Client: The target is a MIP18 family-like domain-containing protein from Thermoprotei.

Target sequence: MDGKEKEELKKKIIAVLETIADPEIGIDVYNLGMIYGIDIIDEKHVKIKMTLTTPFCPLANMLPMMVVDELKRKLGIEADIEIVMEPPWTPLMMTEKGRRIFKERYGYDIVEEYKKAQQG

Starting antibody Fv: VH: EVQLVESGAEVKKPGSSVKVSCKASGDSFKISAISWVRQAPGQGLEWMGGILVFQGRTNYAQKFQGRVTITADESTSTAYMELSSLRSEDTAVYYCARLPPKFLLPKNRSNVKEVWGQGTTVTVSS VL: QSALTQPASVSGSLGQSVTISCTGSSSIIIDGSYVSWYQQHPGKAPNLMIYDTDRPSGVSNRFSGSKSGNTASLTISGLQAEDEADYYCSSQFSFTTQVFGGGTKLTVL

The two are predicted to dock like this:
């Protein structure tokens, strides 16, 4: 695949990821900043590095399986998910879009609430 | 300082309902997880359910599914637990506890704070 | 039945150490959850002693927590009379889902 084809496929993958909400926070995994990398192997195979907002329990968090299933269902892509716990996820990793969506939906700036919690 | 103050003790008849309140002080109620835990006389701690306030998401222990309802009122910073179809075995002390959501946990875990209400005694007798 | 198994009781002499175990069932994976330890004296609300493996500020350094495999452990060293209490482990899977062990009565001899 050439660089233009990879970029087009990456946009489609991101669009699918934006439909998958973390069940605890209720914001999509991409705009939460939970996706640490997307590596396109070929037009049907990708590797995704992703983290979890609950750092100790992949089985209590079914998100990796949801990502695999949705990429297969919507794009015909086989995704190999690597769960990475370093660096640990924090709200500081959210995209500006994710931070804005959270504030519009819930009435708080989650980044500011995180900063307050760290100062305590 | 965060505190949780529960409503007063109640005496109820079998078949009735009870609604226990849990009022939080401080500014963090909306971003809190509130758990309800009960303890019958001479028995252990039993988790009943909880609510993630800003999202409104509730989970209940299977034993109480269909009899328990947990709600939160952001305007008064108060969580509620209502248990219906009361029986004598529901006689217990009912606690609320505030847990920070995991994404707000301090980086230095020695700074973790968990706050418990004082407990509400509910007695179910004829 | 509790999905977290604790011994019903343990005992130790003043100044000694005891360890209280908390073992997950097939549906509870200790390594994949936060496991907390609570101390409860009669008539009082539980008090958080260990959060996962960390000791909150204000808790005596005689209390320590560890996890290995599907078992969490609370160790109390230098036993004192006031350590006589009920101890509960708890596992938390999400912001709103928690389970408690059956409790362990510690007797200080």
């Amino acid at each position: 695949m050439d660089g233009k084809e990879k970029e087009e496929l990456k946009k489609k993958i991101i669009a699918v990821l934006e439909t998958i909400a973390d069940p605890e926070i209720g914001i999509d995994v991409y705009n939460l900043g939970m996706i640490y990398g997307i590596d396109i192997i070929d037009e049907k195979h990708v590797k995704i590095k992703m983290t979890l907002t609950t750092p100790f329990c992949p089985l209590a968090n079914m998100l990796p399986m949801m990502v695999v299933d949705e990429l297969k269902r919507k794009l015909g892509i086989e995704a190999d998910i690597e769960i990475v716990m370093e660096p640990p996820w924090t709200p500081l990793m959210m995209t500006e879009k994710g931070r804005r969506i959270f504030k519009e939906r819930y009435g708080y700036d989650i980044v500011e609430e995180y900063k307050k919690a760290q100062q305590g | 300082e965060v505190q949780l103050v529960e409503s007063g003790a109640e005496v109820k008849k079998p078949g009735s309902s009870v609604k226990v309140s849990c009022k939080a002080s401080g500014d963090s109620f909306k971003i809190s997880a509130i758990s309800w835990v009960r303890q019958a006389p001479g028995q252990g701690l039993e988790w009943m359910g909880g609510i993630l306030v800003f999202q409104g998401r509730t989970n209940y222990a299977q034993k109480f599914q269909g009899r328990v309802t947990i709600t939160a009122d952001e305007s008064t910073s108060t969580a509620y637990m209502e248990l219906s179809s009361l029986r004598s075995e529901d006689t217990a002390v009912y606690y609320c506890a505030r847990l920070p959501p995991k994404f707000l946990l301090p980086k230095n875990r020695s700074n973790v704070k968990e706050v418990w209400g004082q407990g509400t005694t509910v007695t179910v007798s004829s | 039945q509790s999905a977290l198994t604790q011994p019903a009781s343990v005992s130790g002499s003043l100044g000694q150490s005891v360890t209280i175990s908390c073992t997950g069932s097939s549906s509870i994976i200790i390594d994949g959850s936060y496991v907390s330890w609570y101390q409860q004296h009669p008539g009082k609300a539980p008090n958080l002693m260990i959060y996962d493996t960390d000791r909150p500020s204000g808790v005596s350094n005689r209390f320590s927590g560890s996890k290995s495999g599907n078992t969490a452990s609370l160790t109390i060293s230098g036993l004192q009379a006031e350590d006589e209490a009920d101890y509960y482990c708890s596992s938390q899977f999400s912001f709103t889902t928690q389970v408690f062990g059956g409790g362990t009565k510690l007797t200080v001899l």

Consultant: Every structure and binding outcome here comes from computation rather than experiment.

Client: Numbering sequentially along each chain, light Y34 rests against target P55 and F56. Is Y to F at position 34 neutral for binding?

Consultant: No, it's predicted to be detrimental. The design has no reliable pose. Since only the hydroxyl is removed, the ring alone is apparently not enough.

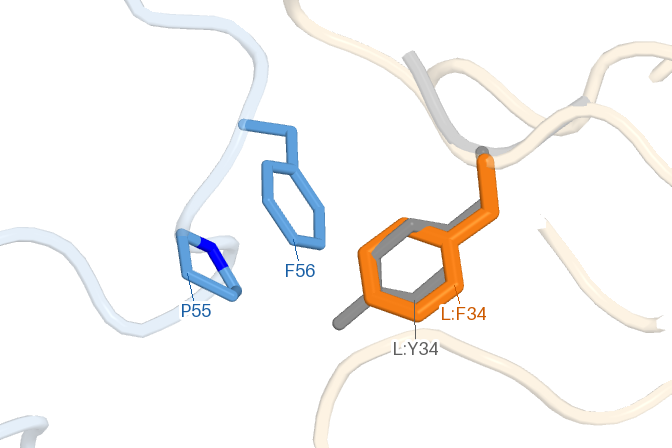
Light Y to F at position 34, overlaid on the earlier pose, with the old side chain gray, the new one orange and target P55 and F56 blue. Each close-up shows one of several predicted models, with close polar atoms joined by dashes; the text counts only contacts that most of the models share.

Client: Heavy K30 lies against target Y108. Tell me what K to I at position 30 does to affinity.

Consultant: It lowers predicted affinity, leaving no trustworthy pose. Short, branched isoleucine may lack lysine's reach or its charged tip.

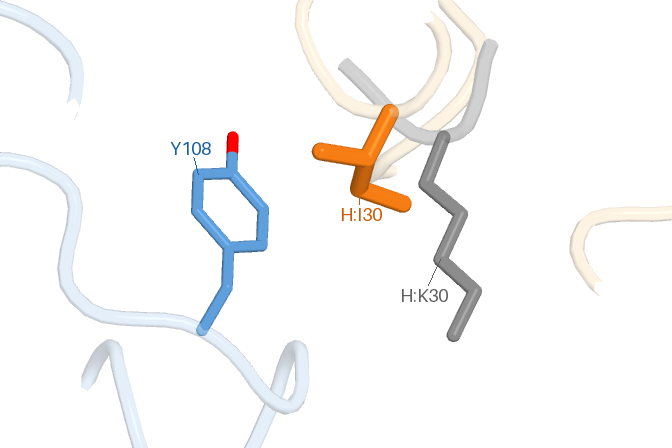
Heavy K to I at position 30, beside target Y108.

Client: At that same contact, would heavy K to Y at position 30 be worth keeping?

Consultant: No, modelled binding declines. The placement is uncertain, but an aromatic ring seems a poor substitute for a flexible amine.

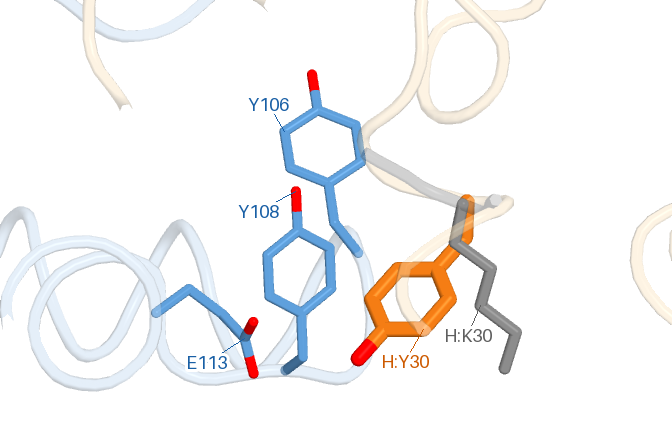
Heavy K to Y at position 30, with target Y106, Y108 and E113.

Client: Is heavy K to L at position 30, again beside target Y108, neutral?

Consultant: No, it's computed to be harmful, also without a dependable pose. Isoleucine, tyrosine and leucine all offer hydrophobic surface, so lysine probably contributes more than packing.

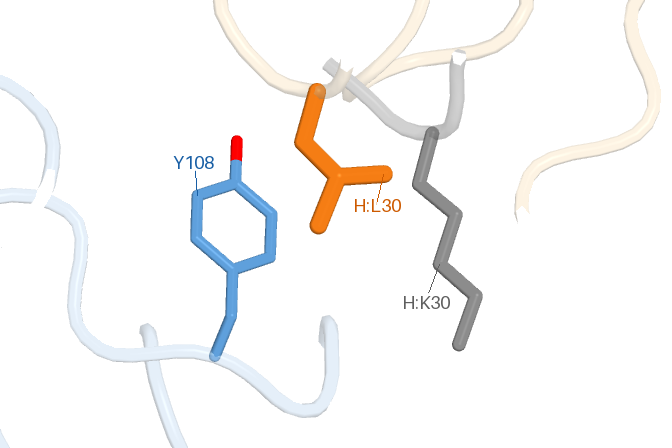
Heavy K to L at position 30, beside target Y108.

Client: Heavy L104 touches target Y114, while light F95 contacts target E24 and hydrogen-bonds to it through its own backbone. What do heavy L to M at position 104 and light F to R at position 95 do to affinity?

Consultant: They leave predicted affinity about unchanged, so the start remains the current lead. Heavy M104 reaches target I110, E113 and Y114, while light R95 touches target E24 without the hydrogen bond. A gain and a loss may cancel.

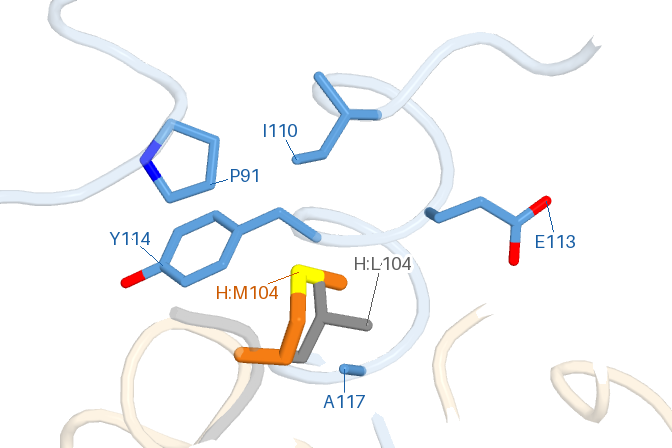
Heavy L to M at position 104, with target I110, E113 and Y114.

Client: Heavy K102 sits against target T54, and the backbone of heavy L105 hydrogen-bonds to target Q118. Are K to L at position 102 and L to V at position 105 worth adopting?

Consultant: Yes, predicted binding improves, making this the current lead. Heavy L102 keeps the T54 contact, while heavy V105 only grazes target Y114 and Q118. Leucine may suit threonine's methyl group without burying a charge, though either mutation could be responsible.

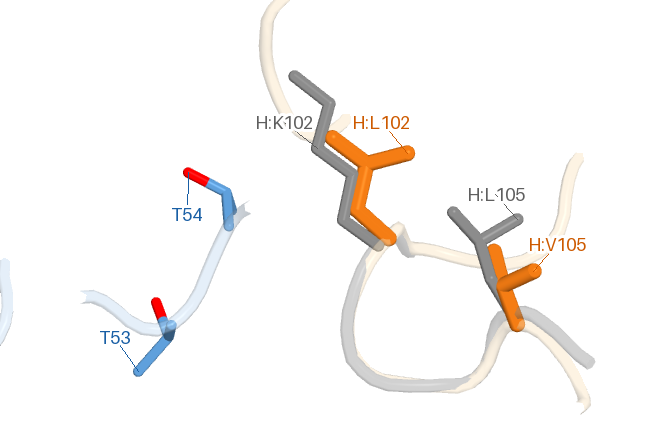
Heavy K to L at position 102 and L to V at position 105, with target T53 and T54.

Client: Like heavy V105, heavy N108 just brushes target Q118. Are V to T at position 105 and N to S at position 108 neutral together?

Consultant: No, they're predicted to be strongly detrimental. No reliable pose emerges, and such faint contacts don't explain so large a loss.

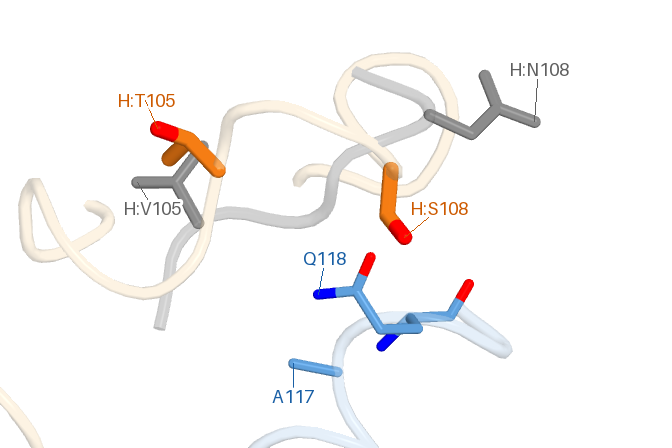
Heavy V to T at position 105 and N to S at position 108, overlaid on the earlier pose with target A117 and Q118.

Client: Heavy Q55 hydrogen-bonds to target Y106 and the backbone of target E24 and I25. Heavy P106 rests on target A117 and Q118. Tell me what Q to Y at position 55 and P to L at position 106 do.

Consultant: They sharply lower expected affinity and leave the pose unresolved. Tyrosine probably can't reproduce glutamine's bonds, and losing proline may loosen CDR-H3, but the effects can't be separated.

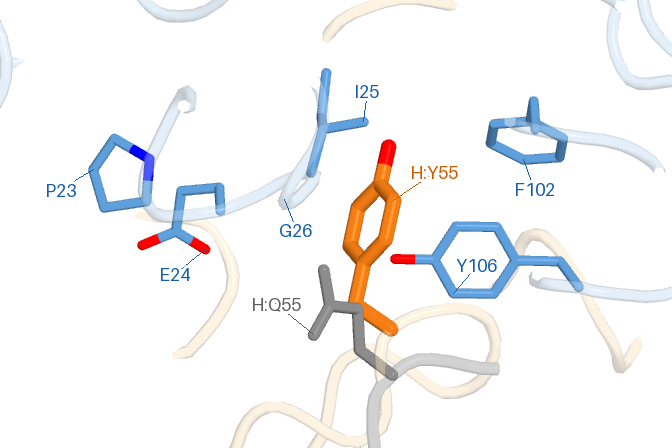
Heavy Q to Y at position 55, with target E24, I25 and Y106.

Client: Heavy F54 nestles against target F102 and Y106. Would F to Y at position 54 be worth keeping, along with heavy P to A at position 106?

Consultant: No, modelled binding declines steeply, with no credible placement. The hydroxyl may be unwelcome among those rings, or the missing proline, shared with the previous design, may account for it.

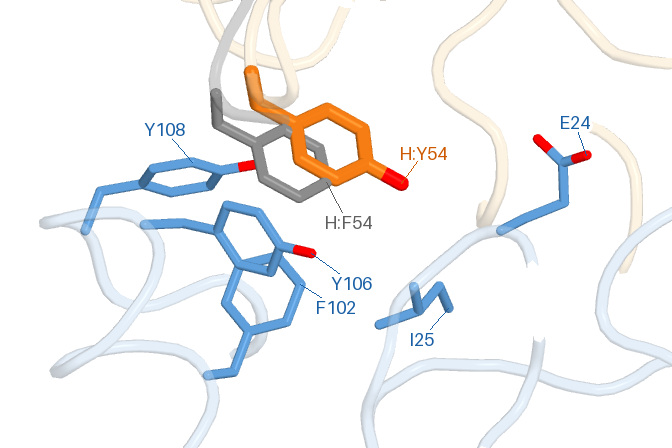
Heavy F to Y at position 54, with target F102, Y106 and Y108.

Client: In the current lead, light F93 skims target F56 and light F95 leans on target E24. Are F to V at position 93 and F to S at position 95 neutral?

Consultant: No, they're predicted to be highly beneficial, and both join the current lead. Light V93 still hardly meets target F56, but light S95 hydrogen-bonds to target E24 through both backbone and side chain. A small hydroxyl plausibly suits a carboxylate better than a phenyl ring does, although valine may contribute too.

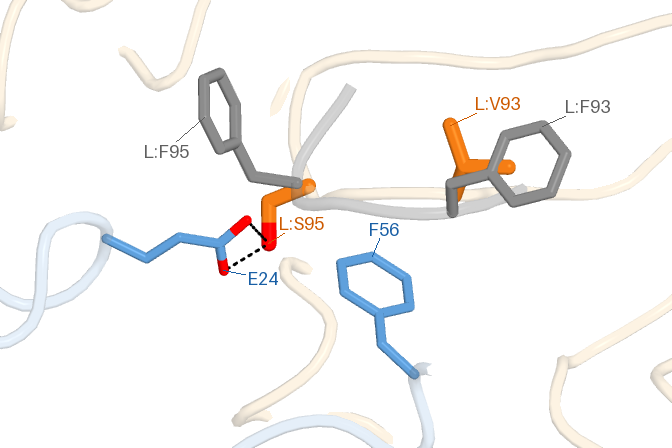
Light F to V at position 93 and F to S at position 95, with target E24 and F56.

Client: Heavy K30 now lies along target Y106 and Y108, hydrogen-bonding to the Y106 backbone, and heavy K113 touches target G120. What do K to M at position 30 and K to N at position 113 do to affinity?

Consultant: They greatly lower computed affinity, and the new contacts are uncertain. Methionine can't donate that hydrogen bond, which fits the other losses at heavy position 30, though the second mutation may share the blame.

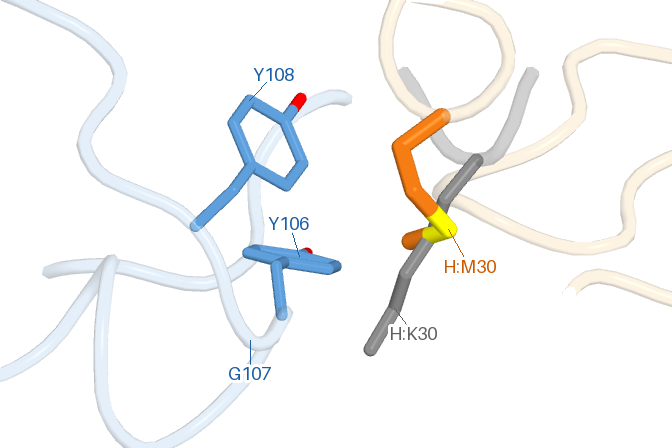
Heavy K to M at position 30, with target Y106, G107 and Y108.

Client: Heavy I31 contacts target F102 and E113. Heavy N111 hydrogen-bonds to the target's Q118 backbone and touches its G120. Would I to H at position 31 and N to S at position 111 be worth keeping?

Consultant: No, predicted binding declines. Heavy H31 meets target Y108 and hydrogen-bonds to target E113, and heavy R57 gains a bond to the target's E24 backbone. However, heavy S111 loses the Q118 bond, and heavy K30, L52 and K113 each lose packing. Those losses seem to outweigh the new bonds.

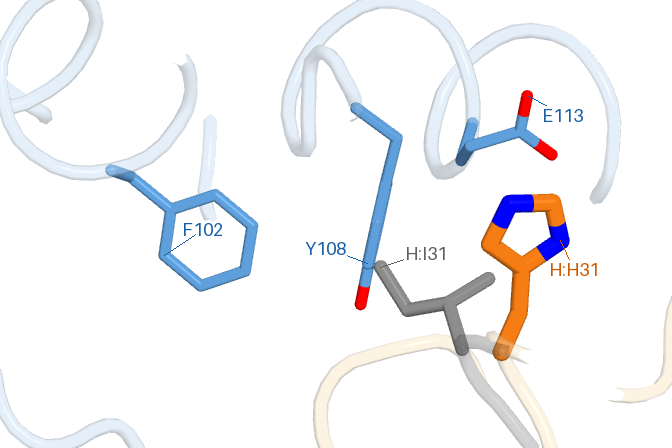
Heavy I to H at position 31, with target F102, Y108 and E113.

Client: Heavy L52 touches target E24, and heavy F54 still meets target F102 and Y106. Are L to P at position 52 and F to T at position 54 neutral?

Consultant: No, they're modelled as very damaging. Heavy P52 makes no lasting contact, and heavy T54 touches target Y106 and Y108 but not F102. Heavy Q55 loses its bond to target E24, while heavy K30 switches from the target's Y106 backbone to G107. Proline may distort CDR-H2, and threonine probably can't fill the ring's space.

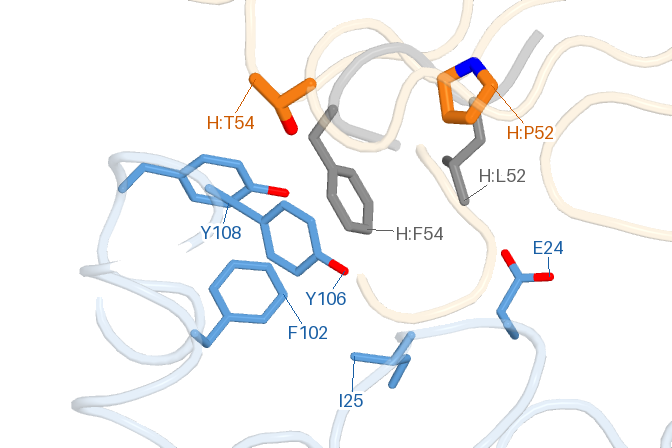
Heavy L to P at position 52 and F to T at position 54, with target E24, F102, Y106 and Y108.

Client: Heavy R57 hydrogen-bonds to the backbone of target P23. Tell me what R to L at position 57 does to affinity.

Consultant: It raises predicted affinity, so this becomes the current lead. Heavy L57 settles against target E24, and light S33 gains contact with target F56. Packing along glutamate's carbon stem may be worth more than a flexible arginine's hydrogen bond.

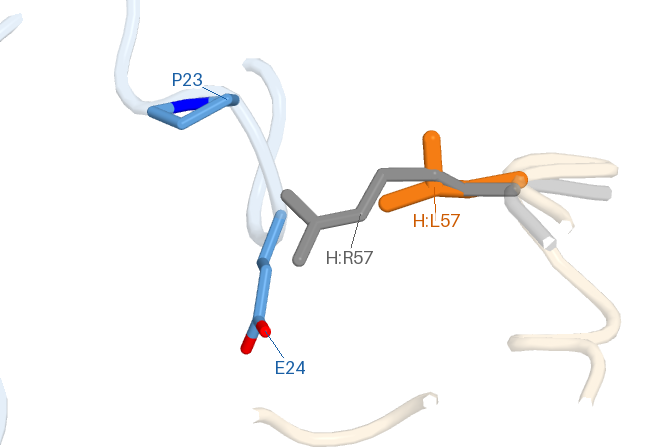
Heavy R to L at position 57, with target P23 and E24.

Client: Heavy S28 grazes target E113 and K116, while heavy L104 rests on target E113 and Y114. Are S to P at position 28 and L to R at position 104 worth adopting?

Consultant: No, expected binding falls sharply, without a dependable pose. Arginine may suit this packing site less than leucine or methionine, despite the nearby glutamate, or proline may strain CDR-H1.

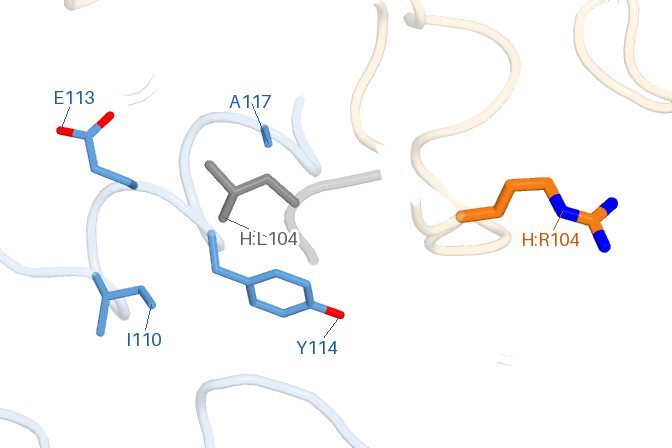
Heavy L to R at position 104, overlaid on the earlier pose with target I110, E113, Y114 and A117.

Client: Which design ranks highest overall?

Consultant: The one carrying heavy L57, L102 and V105 with light V93 and S95. Its predicted binding is far better than the start's, and its interface is modelled with confidence.

Final sequence: VH: EVQLVESGAEVKKPGSSVKVSCKASGDSFKISAISWVRQAPGQGLEWMGGILVFQGLTNYAQKFQGRVTITADESTSTAYMELSSLRSEDTAVYYCARLPPLFLVPKNRSNVKEVWGQGTTVTVSS VL: QSALTQPASVSGSLGQSVTISCTGSSSIIIDGSYVSWYQQHPGKAPNLMIYDTDRPSGVSNRFSGSKSGNTASLTISGLQAEDEADYYCSSQVSSTTQVFGGGTKLTVL

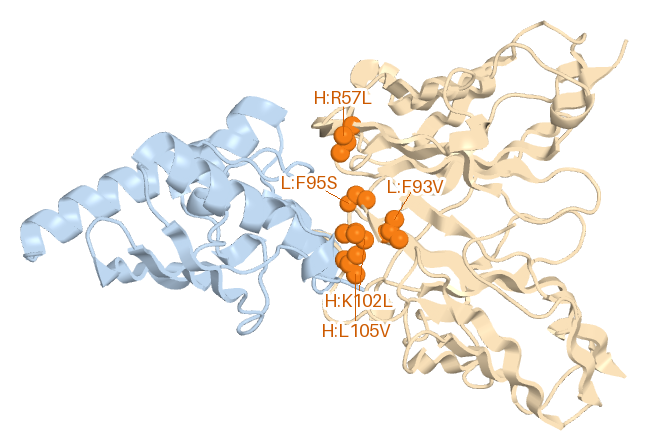
The final complex, with the target pale blue, the binder pale orange and side chains that differ from the start as orange spheres.

Client: What does this target want from a binder?

Consultant: Around target E24, the predictions favor neutral hydrogen-bond donors, heavy Q55 and light S95, alongside leucines at heavy 52 and 57. At target F102, Y106 and Y108, they favor hydrophobic heavy I31 and F54, plus heavy K30 with its backbone-seeking amine. Target T54 and F56 are met by heavy L102 and light Y34, hydroxyl included.

Heavy F103, never varied, covers target I25, W89 and I110, and nonpolar heavy L104 suits target Y114. Near target Q118, the models favor rigid heavy P106 and hydrogen bonds from heavy N111 and the heavy K107 backbone.

They disfavor hydrophobic replacements at heavy 30 and phenylalanine at light 34. On evidence from paired mutations only, they also discourage replacing heavy F54, Q55 or P106, or placing proline at heavy 52 or arginine at heavy 104.